# Nanobody design against the Mementomorivirus head-to-tail stopper

Target, the head-to-tail stopper: MSAWSGTIAVEGRPTDDGRMLMPGRITWPDLPMPLREPDHGEEIGTVQTITREGDLLRATGTWNEAPEEIGLAINILGGESQFATDGAVMVVTGGRIAGVYTSENPAWPEARMDPTEPTT

Starting nanobody, numbered sequentially like the target: EVQLVESGGGLVQPGGSLRLSCAASGFTISSYIMAWFRQAPGKEREGVSGIETGFGITYYADSVKGRFTISSDNAKNTVYLQMNSLRPEDTAVYYCARAEIIFGDFSNPGYYDYWGKGTLVTVSS

Folding the sequences together gives this model.
Amino acid sequence: MSAWSGTIAVEGRPTDDGRMLMPGRITWPDLPMPLREPDHGEEIGTVQTITREGDLLRATGTWNEAPEEIGLAINILGGESQFATDGAVMVVTGGRIAGVYTSENPAWPEARMDPTEPTT
Amino acid sequence: EVQLVESGGGLVQPGGSLRLSCAASGFTISSYIMAWFRQAPGKEREGVSGIETGFGITYYADSVKGRFTISSDNAKNTVYLQMNSLRPEDTAVYYCARAEIIFGDFSNPGYYDYWGKGTLVTVSS
């Protein structure tokens, strides 16, 4: 019912746990796909579009049940390997988004639903 | 059919060691994140350690860092958890679980699509 928009990933910037998405390399399936909650993996909405805007992967969709958290997370199927270039970071050089989840601890601070804004 | 079978649990004194095994069948672990979770009576299931088996990247909960070591033997399709310096608060049922690569808090159980039955670890005098 309710629409959402937000950022699901940030390419080219390492996570706190030492992983990074190489810009321009990951893909996603034909949409729509489910939006899921993290505790049980239950579908709580949909992801309807994904677009690359600079370093951000931006998404839109709907949710059926108000999410408890506004952070967003993804998982990647078939990730292609990388070496730690300087020994500190695993670089994901390919793969396909397999799921999108709400999250209380997103991998990037930007990875979250957009705030609700007044309509003019 | 995907199956995960844990073994190696038991009763051990504080300061002791145990090694848990998770034998996987029906898929190849090298393409997945494999993780150990634990659940003590009356508590929520919590993430303990994880391994991205294709790249060898490991993760640990703060409460077990330096004491527990996760590893895999991809040829045997098996993941291990070496638990040293065990404490009474480590008492729990330990579960093996599988997920695709996660960019998010991989300790959340909802990311994992298959789970073992669990193996009990009791740390007591």

Every structure and outcome here is a model's prediction, and none has been checked by experiment.

## CDR3 and CDR2

What happens when the starting design receives E100I and G110Y in CDR3? The variant ranks lower. Neither design settles reliably on the target, so contacts cannot explain the difference.

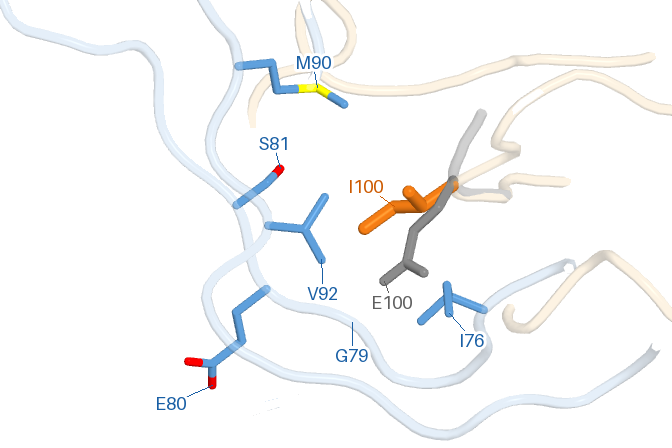
E100I near target Ile76, Ser81 and Met90, with the old binder laid onto the new pose (old side chain gray, new one orange, target residues blue). In every panel, a dashed line is a polar contact in that particular model; only those that persist from model to model count as bonds in the text.

How does Y59H in CDR2 fare alongside I102D in CDR3? The pair underperforms in silico. One substitution shrinks an aromatic ring and the other adds a charge, but placement stays uncertain and neither can be singled out.

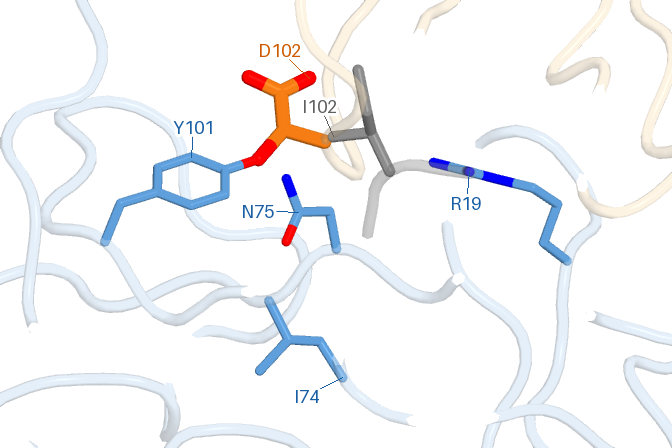
I102D with target Arg19, Ile74 and Asn75.

And Y59F with Y111E? The calculation disfavors them. The binder loses a hydroxyl in CDR2 and trades a CDR3 ring for an acid, again with no trustworthy pose to interpret. The starting design remains the incumbent.

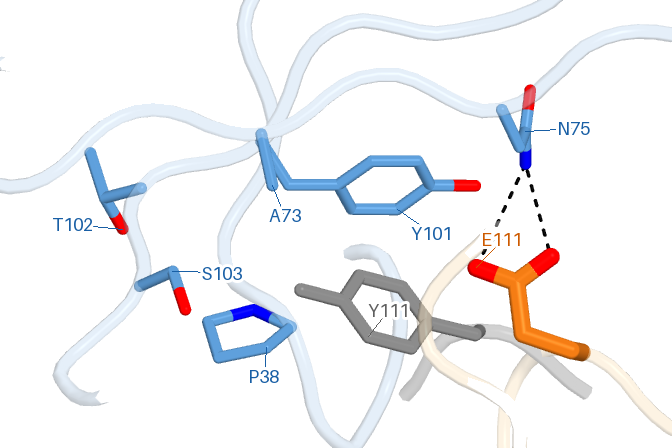
Y111E with target Ala73, Tyr101 and Ser103.

## CDR3 positions 101 and 102

What does I101L do? It ranks higher and becomes the incumbent. A well-defined pose emerges, with binder Leu101 forming a backbone-to-backbone hydrogen bond to target Ile76, in a strand, and resting against target Met90. Leucine branches farther from the backbone than isoleucine does, which may ease the fit.

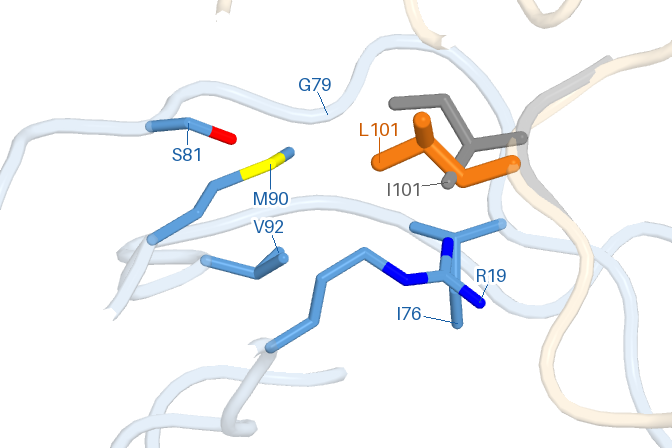
I101L with target Ile76, Met90 and Val92.

How does the neighboring substitution I102G compare? It underperforms the incumbent. Binder Ile102 hydrogen-bonds through its backbone to target Arg19; with glycine, the pose becomes uncertain. Glycine could make the same bond, so its flexibility may be the problem.

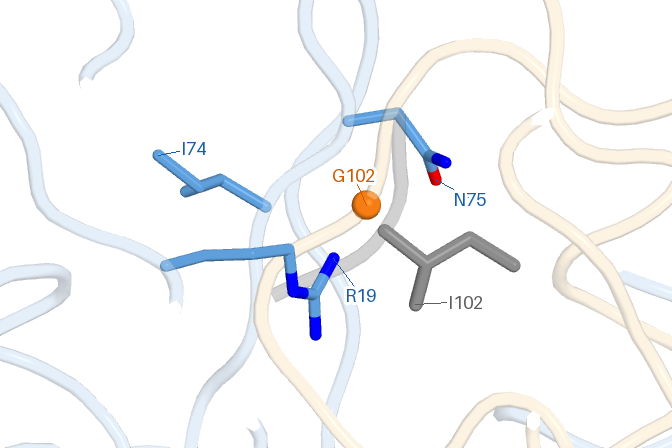
I102G with target Arg19, Ile74 and Asn75.

What about a large side chain there, I102W? This also ranks lower, and the pose with its bond to target Arg19 is no longer dependable. Isoleucine may offer a useful middle size, restraining the loop without crowding it.

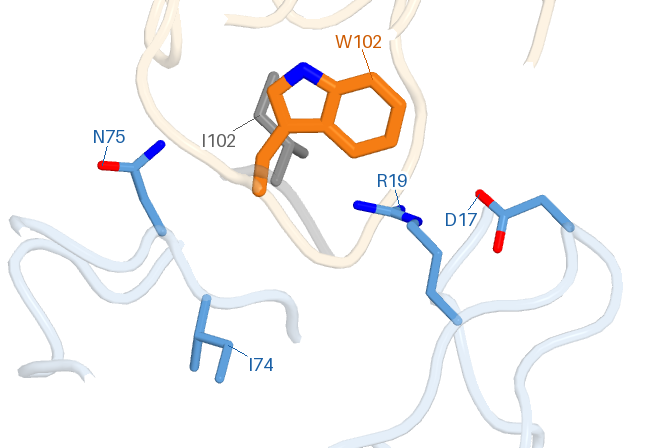
I102W with target Asp17, Arg19 and Asn75.

## Along CDR3 and across to CDR2

What follows from N108W with G110I? The variant ranks far lower. In the incumbent, binder Asn108 lies against Pro38 in a target loop, and binder Gly110 shares a backbone hydrogen bond with that proline. Both substitutions add bulk, and either could explain why the binder loses its defined position.

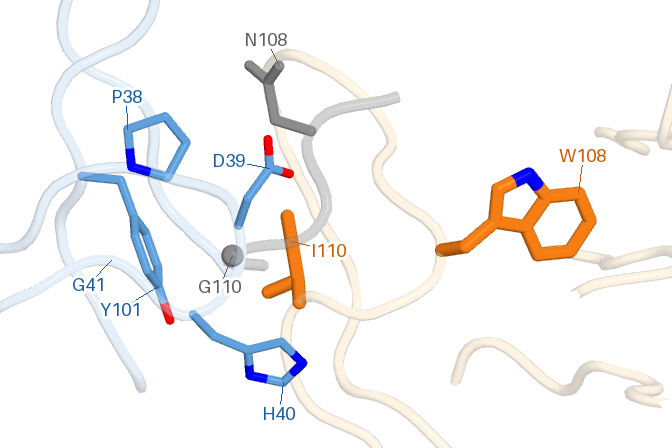
N108W and G110I with target Pro38, Asp39 and His40.

How do G54R in CDR2 and N108S perform together? They are favored by the calculation, and both carry forward. Binder Gly54 had no consistent contact, whereas Arg54 grazes target Gly79, Glu80 and Ser81. Binder Ser108 keeps the contact with target Pro38. Longer reach or a smaller loop residue could help, but the effects cannot be separated.

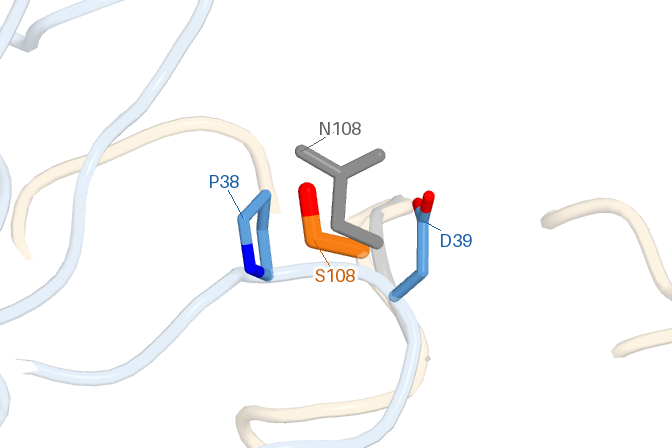
N108S with target Pro38 and Asp39.

What is the effect of F103L with P109N? The variant underperforms by a wide margin. Binder Phe103 nestles among target Thr15, Arg19, Leu21, Ile76, Val92, Ala107 and Trp108, with a backbone bond to target Ile74. Binder Pro109 leans on target Asp39. No reliable pose survives, perhaps because leucine underfills this largely hydrophobic pocket, or because the loop needs proline's stiffness.

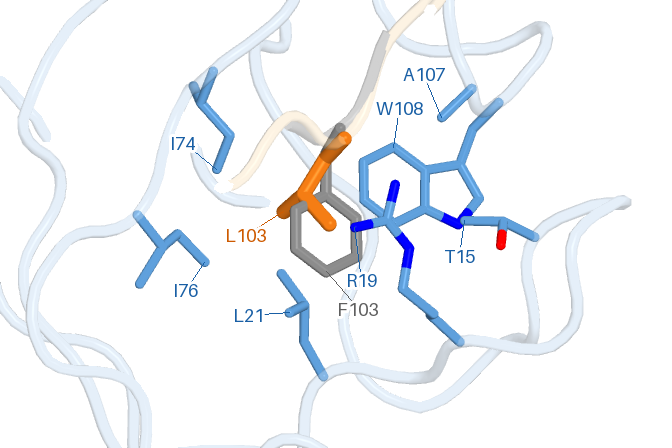
F103L with target Leu21, Ile76 and Trp108.

What does G110R do alone? It is strongly disfavored. Binder Gly110 makes backbone hydrogen bonds with target Pro38 and Asp39, and with arginine the model cannot place the binder securely. Despite the nearby acid, this close approach seems to require glycine's small size or unusual backbone angles, consistent with the tyrosine and isoleucine variants.

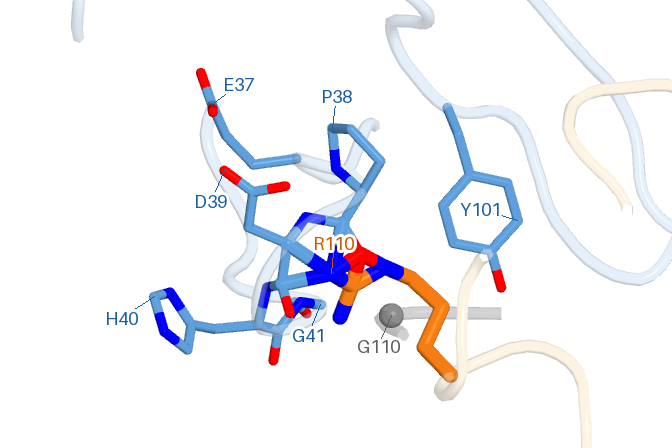
G110R with target Glu37, Pro38 and Asp39.

Where does I57P with L101A land? It falls far below the incumbent in rank. Binder Ile57 in CDR2 touches target Arg19 and Met90, while binder Leu101 bonds to the backbone of target Ile76. The variant has no settled pose. Proline may distort CDR2, alanine may leave a gap, or both.

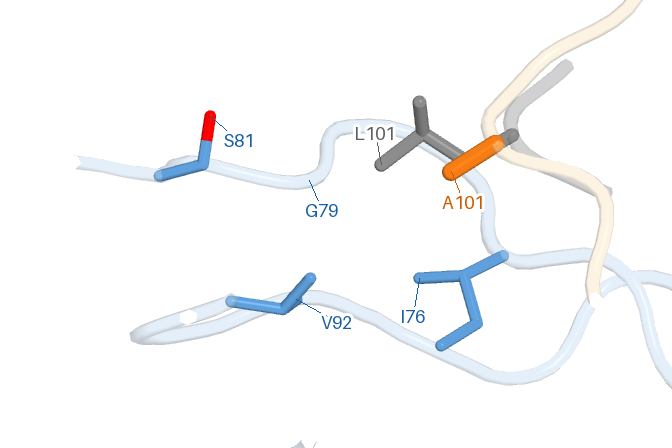
L101A with target Ile76, Ser81 and Val92.

How about L101Y with D105F? These too underperform heavily. Besides binder Leu101's bond to target Ile76, the incumbent has binder Asp105 touching and hydrogen-bonding to target Asn105. With the two rings added, placement is unreliable; either might be too bulky for its site.

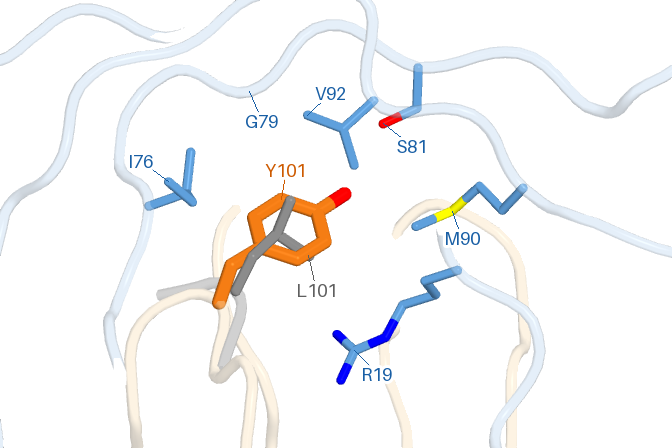
L101Y with target Ile76, Met90 and Val92.

What if L101I restores the original residue in this newer background? The variant ranks lower. This time the pose holds: binder Ile101 keeps the backbone bond to target Ile76 and also touches target Val92. The contacts do not explain the drop, but leucine has now outperformed isoleucine in two backgrounds.

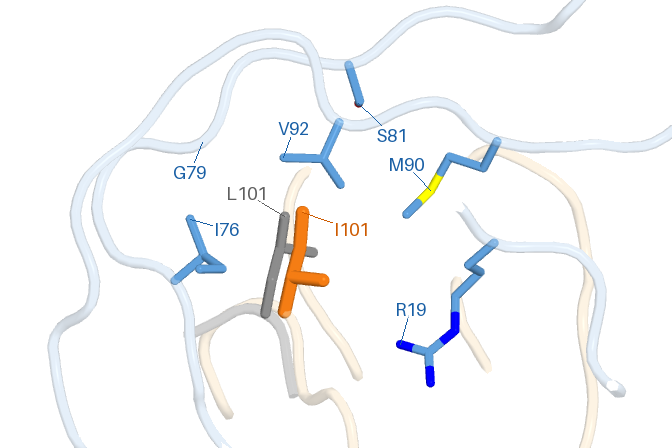
L101I with target Ile76, Met90 and Val92.

## Around target Arg19 and Met90

What comes of I33D in CDR1 with D105G? The variant outperforms the incumbent in silico and replaces it. Binder Ile33 had no steady partner, while Asp33 forms a salt bridge with target Arg19. Binder Gly105 only brushes target Asn105, giving up the aspartate's hydrogen bond. Elsewhere, binder Tyr111 gains a hydrogen bond to target Ser103, and binder Ile57 leaves target Arg19. The salt bridge is a plausible contributor, though neither substitution is tested alone.

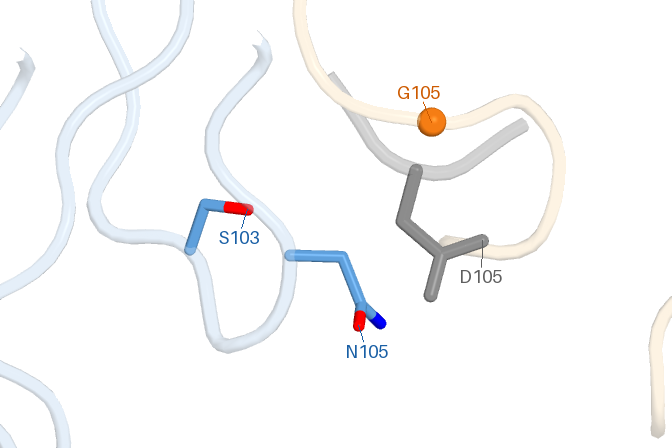
D105G with target Ser103 and Asn105.

How does F55S in CDR2 fare? The calculation disfavors it. Binder Phe55 spans target Gln82, Phe83, Ala84 and Met90, whereas serine reaches only Phe83. Binder Glu52 also leaves target Met90, gaining a salt bridge with target Arg19 but approaching the like-charged target Asp17. The loss of hydrophobic coverage probably matters.

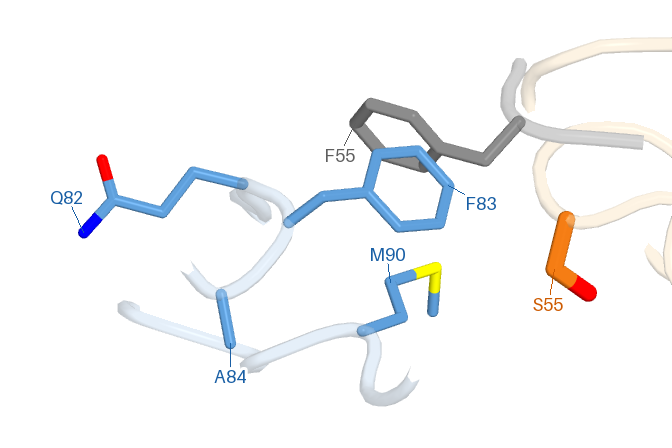
F55S with target Gln82, Phe83 and Met90.

What does Y59R change? It ranks higher and is carried forward. Binder Tyr59 lay against target Asp17 and hydrogen-bonded to target Arg19. Arginine keeps the Asp17 contact and adds a salt bridge there, apparently outweighing the lost bond and its closeness to the positive Arg19. Binder Tyr111 also gains contact with target Ala73.

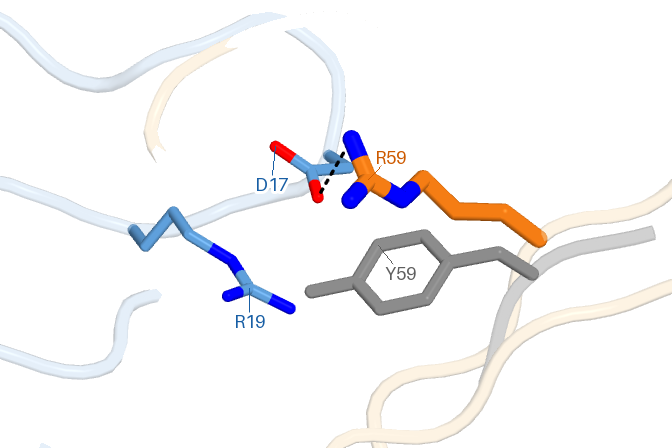
Y59R with target Asp17 and Arg19.

And D33H with F55R? The pair ranks much lower. Binder His33 scarcely reaches target Arg19, so that salt bridge is gone. Binder Arg55 retains target Phe83 and Met90 and hydrogen-bonds to the backbone of target Gly18, but loses Gln82. Binder Glu52 leaves target Met90, Arg59 moves away from target Arg19, and Phe103 trades side-chain contact with target Met20 for Ile74. The lost charge pair and the lost ring may both contribute.

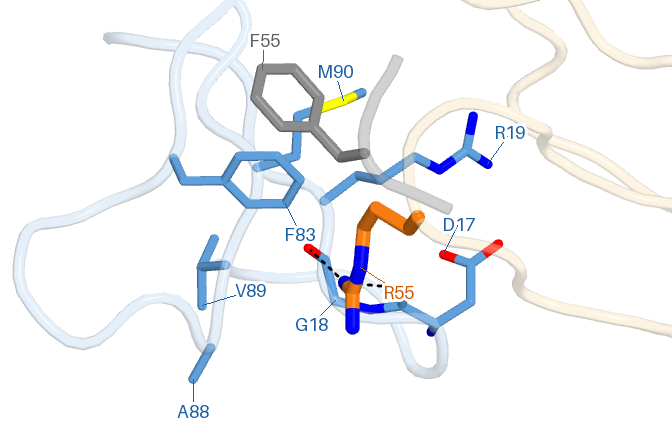
F55R with target Gly18, Phe83 and Met90.

## The whole interface

The best design carries I33D, G54R, Y59R, I101L, D105G and N108S. It ranks far above the start and has a well-defined predicted interface.

Its sequence: EVQLVESGGGLVQPGGSLRLSCAASGFTISSYDMAWFRQAPGKEREGVSGIETRFGITRYADSVKGRFTISSDNAKNTVYLQMNSLRPEDTAVYYCARAELIFGGFSSPGYYDYWGKGTLVTVSS

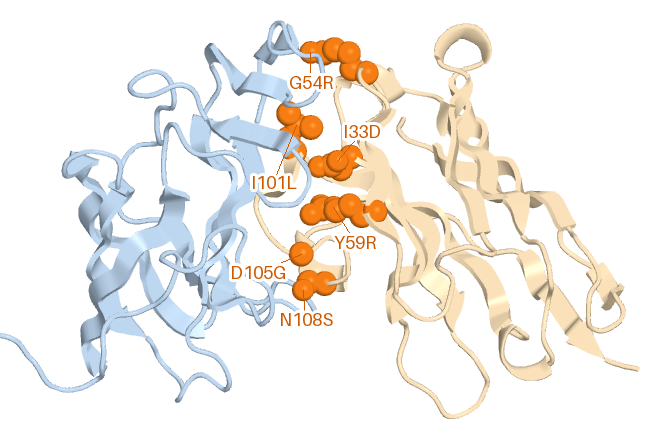
The final complex, with the target pale blue, the binder pale orange and side chains that differ from the start as orange spheres.

## What this target wants

The predictions favor a CDR3 that hydrogen-bonds through its backbone to target Ile74, Ile76, Arg19, Asn105 and Pro38. Single substitutions support leucine at binder position 101, isoleucine at 102 and glycine at 110. Binder Phe103 fills the pocket around target Leu21, Val92 and Trp108, and Pro109 meets target Asp39, though these two were only changed together. Binder Tyr111 contacts target Ala73, Tyr101 and Ser103.

Outside CDR3, the calculation favors an aromatic ring at binder position 55 against target Phe83 and Met90, and arginine at 59 facing target Asp17. Binder Asp33 pairs with target Arg19, and Arg54 hydrogen-bonds to target Ser81 in the final model. Like the small Gly105 and Ser108, those two arrived in paired substitutions, so their individual value is uncertain.

The predictions argue against adding a side chain at binder position 110, placing glycine or tryptophan at 102, returning to isoleucine at 101, or shrinking Phe55 to serine. Evidence from paired substitutions also cautions against bulky rings at 101, 105 and 108, and against removing the acid at 33.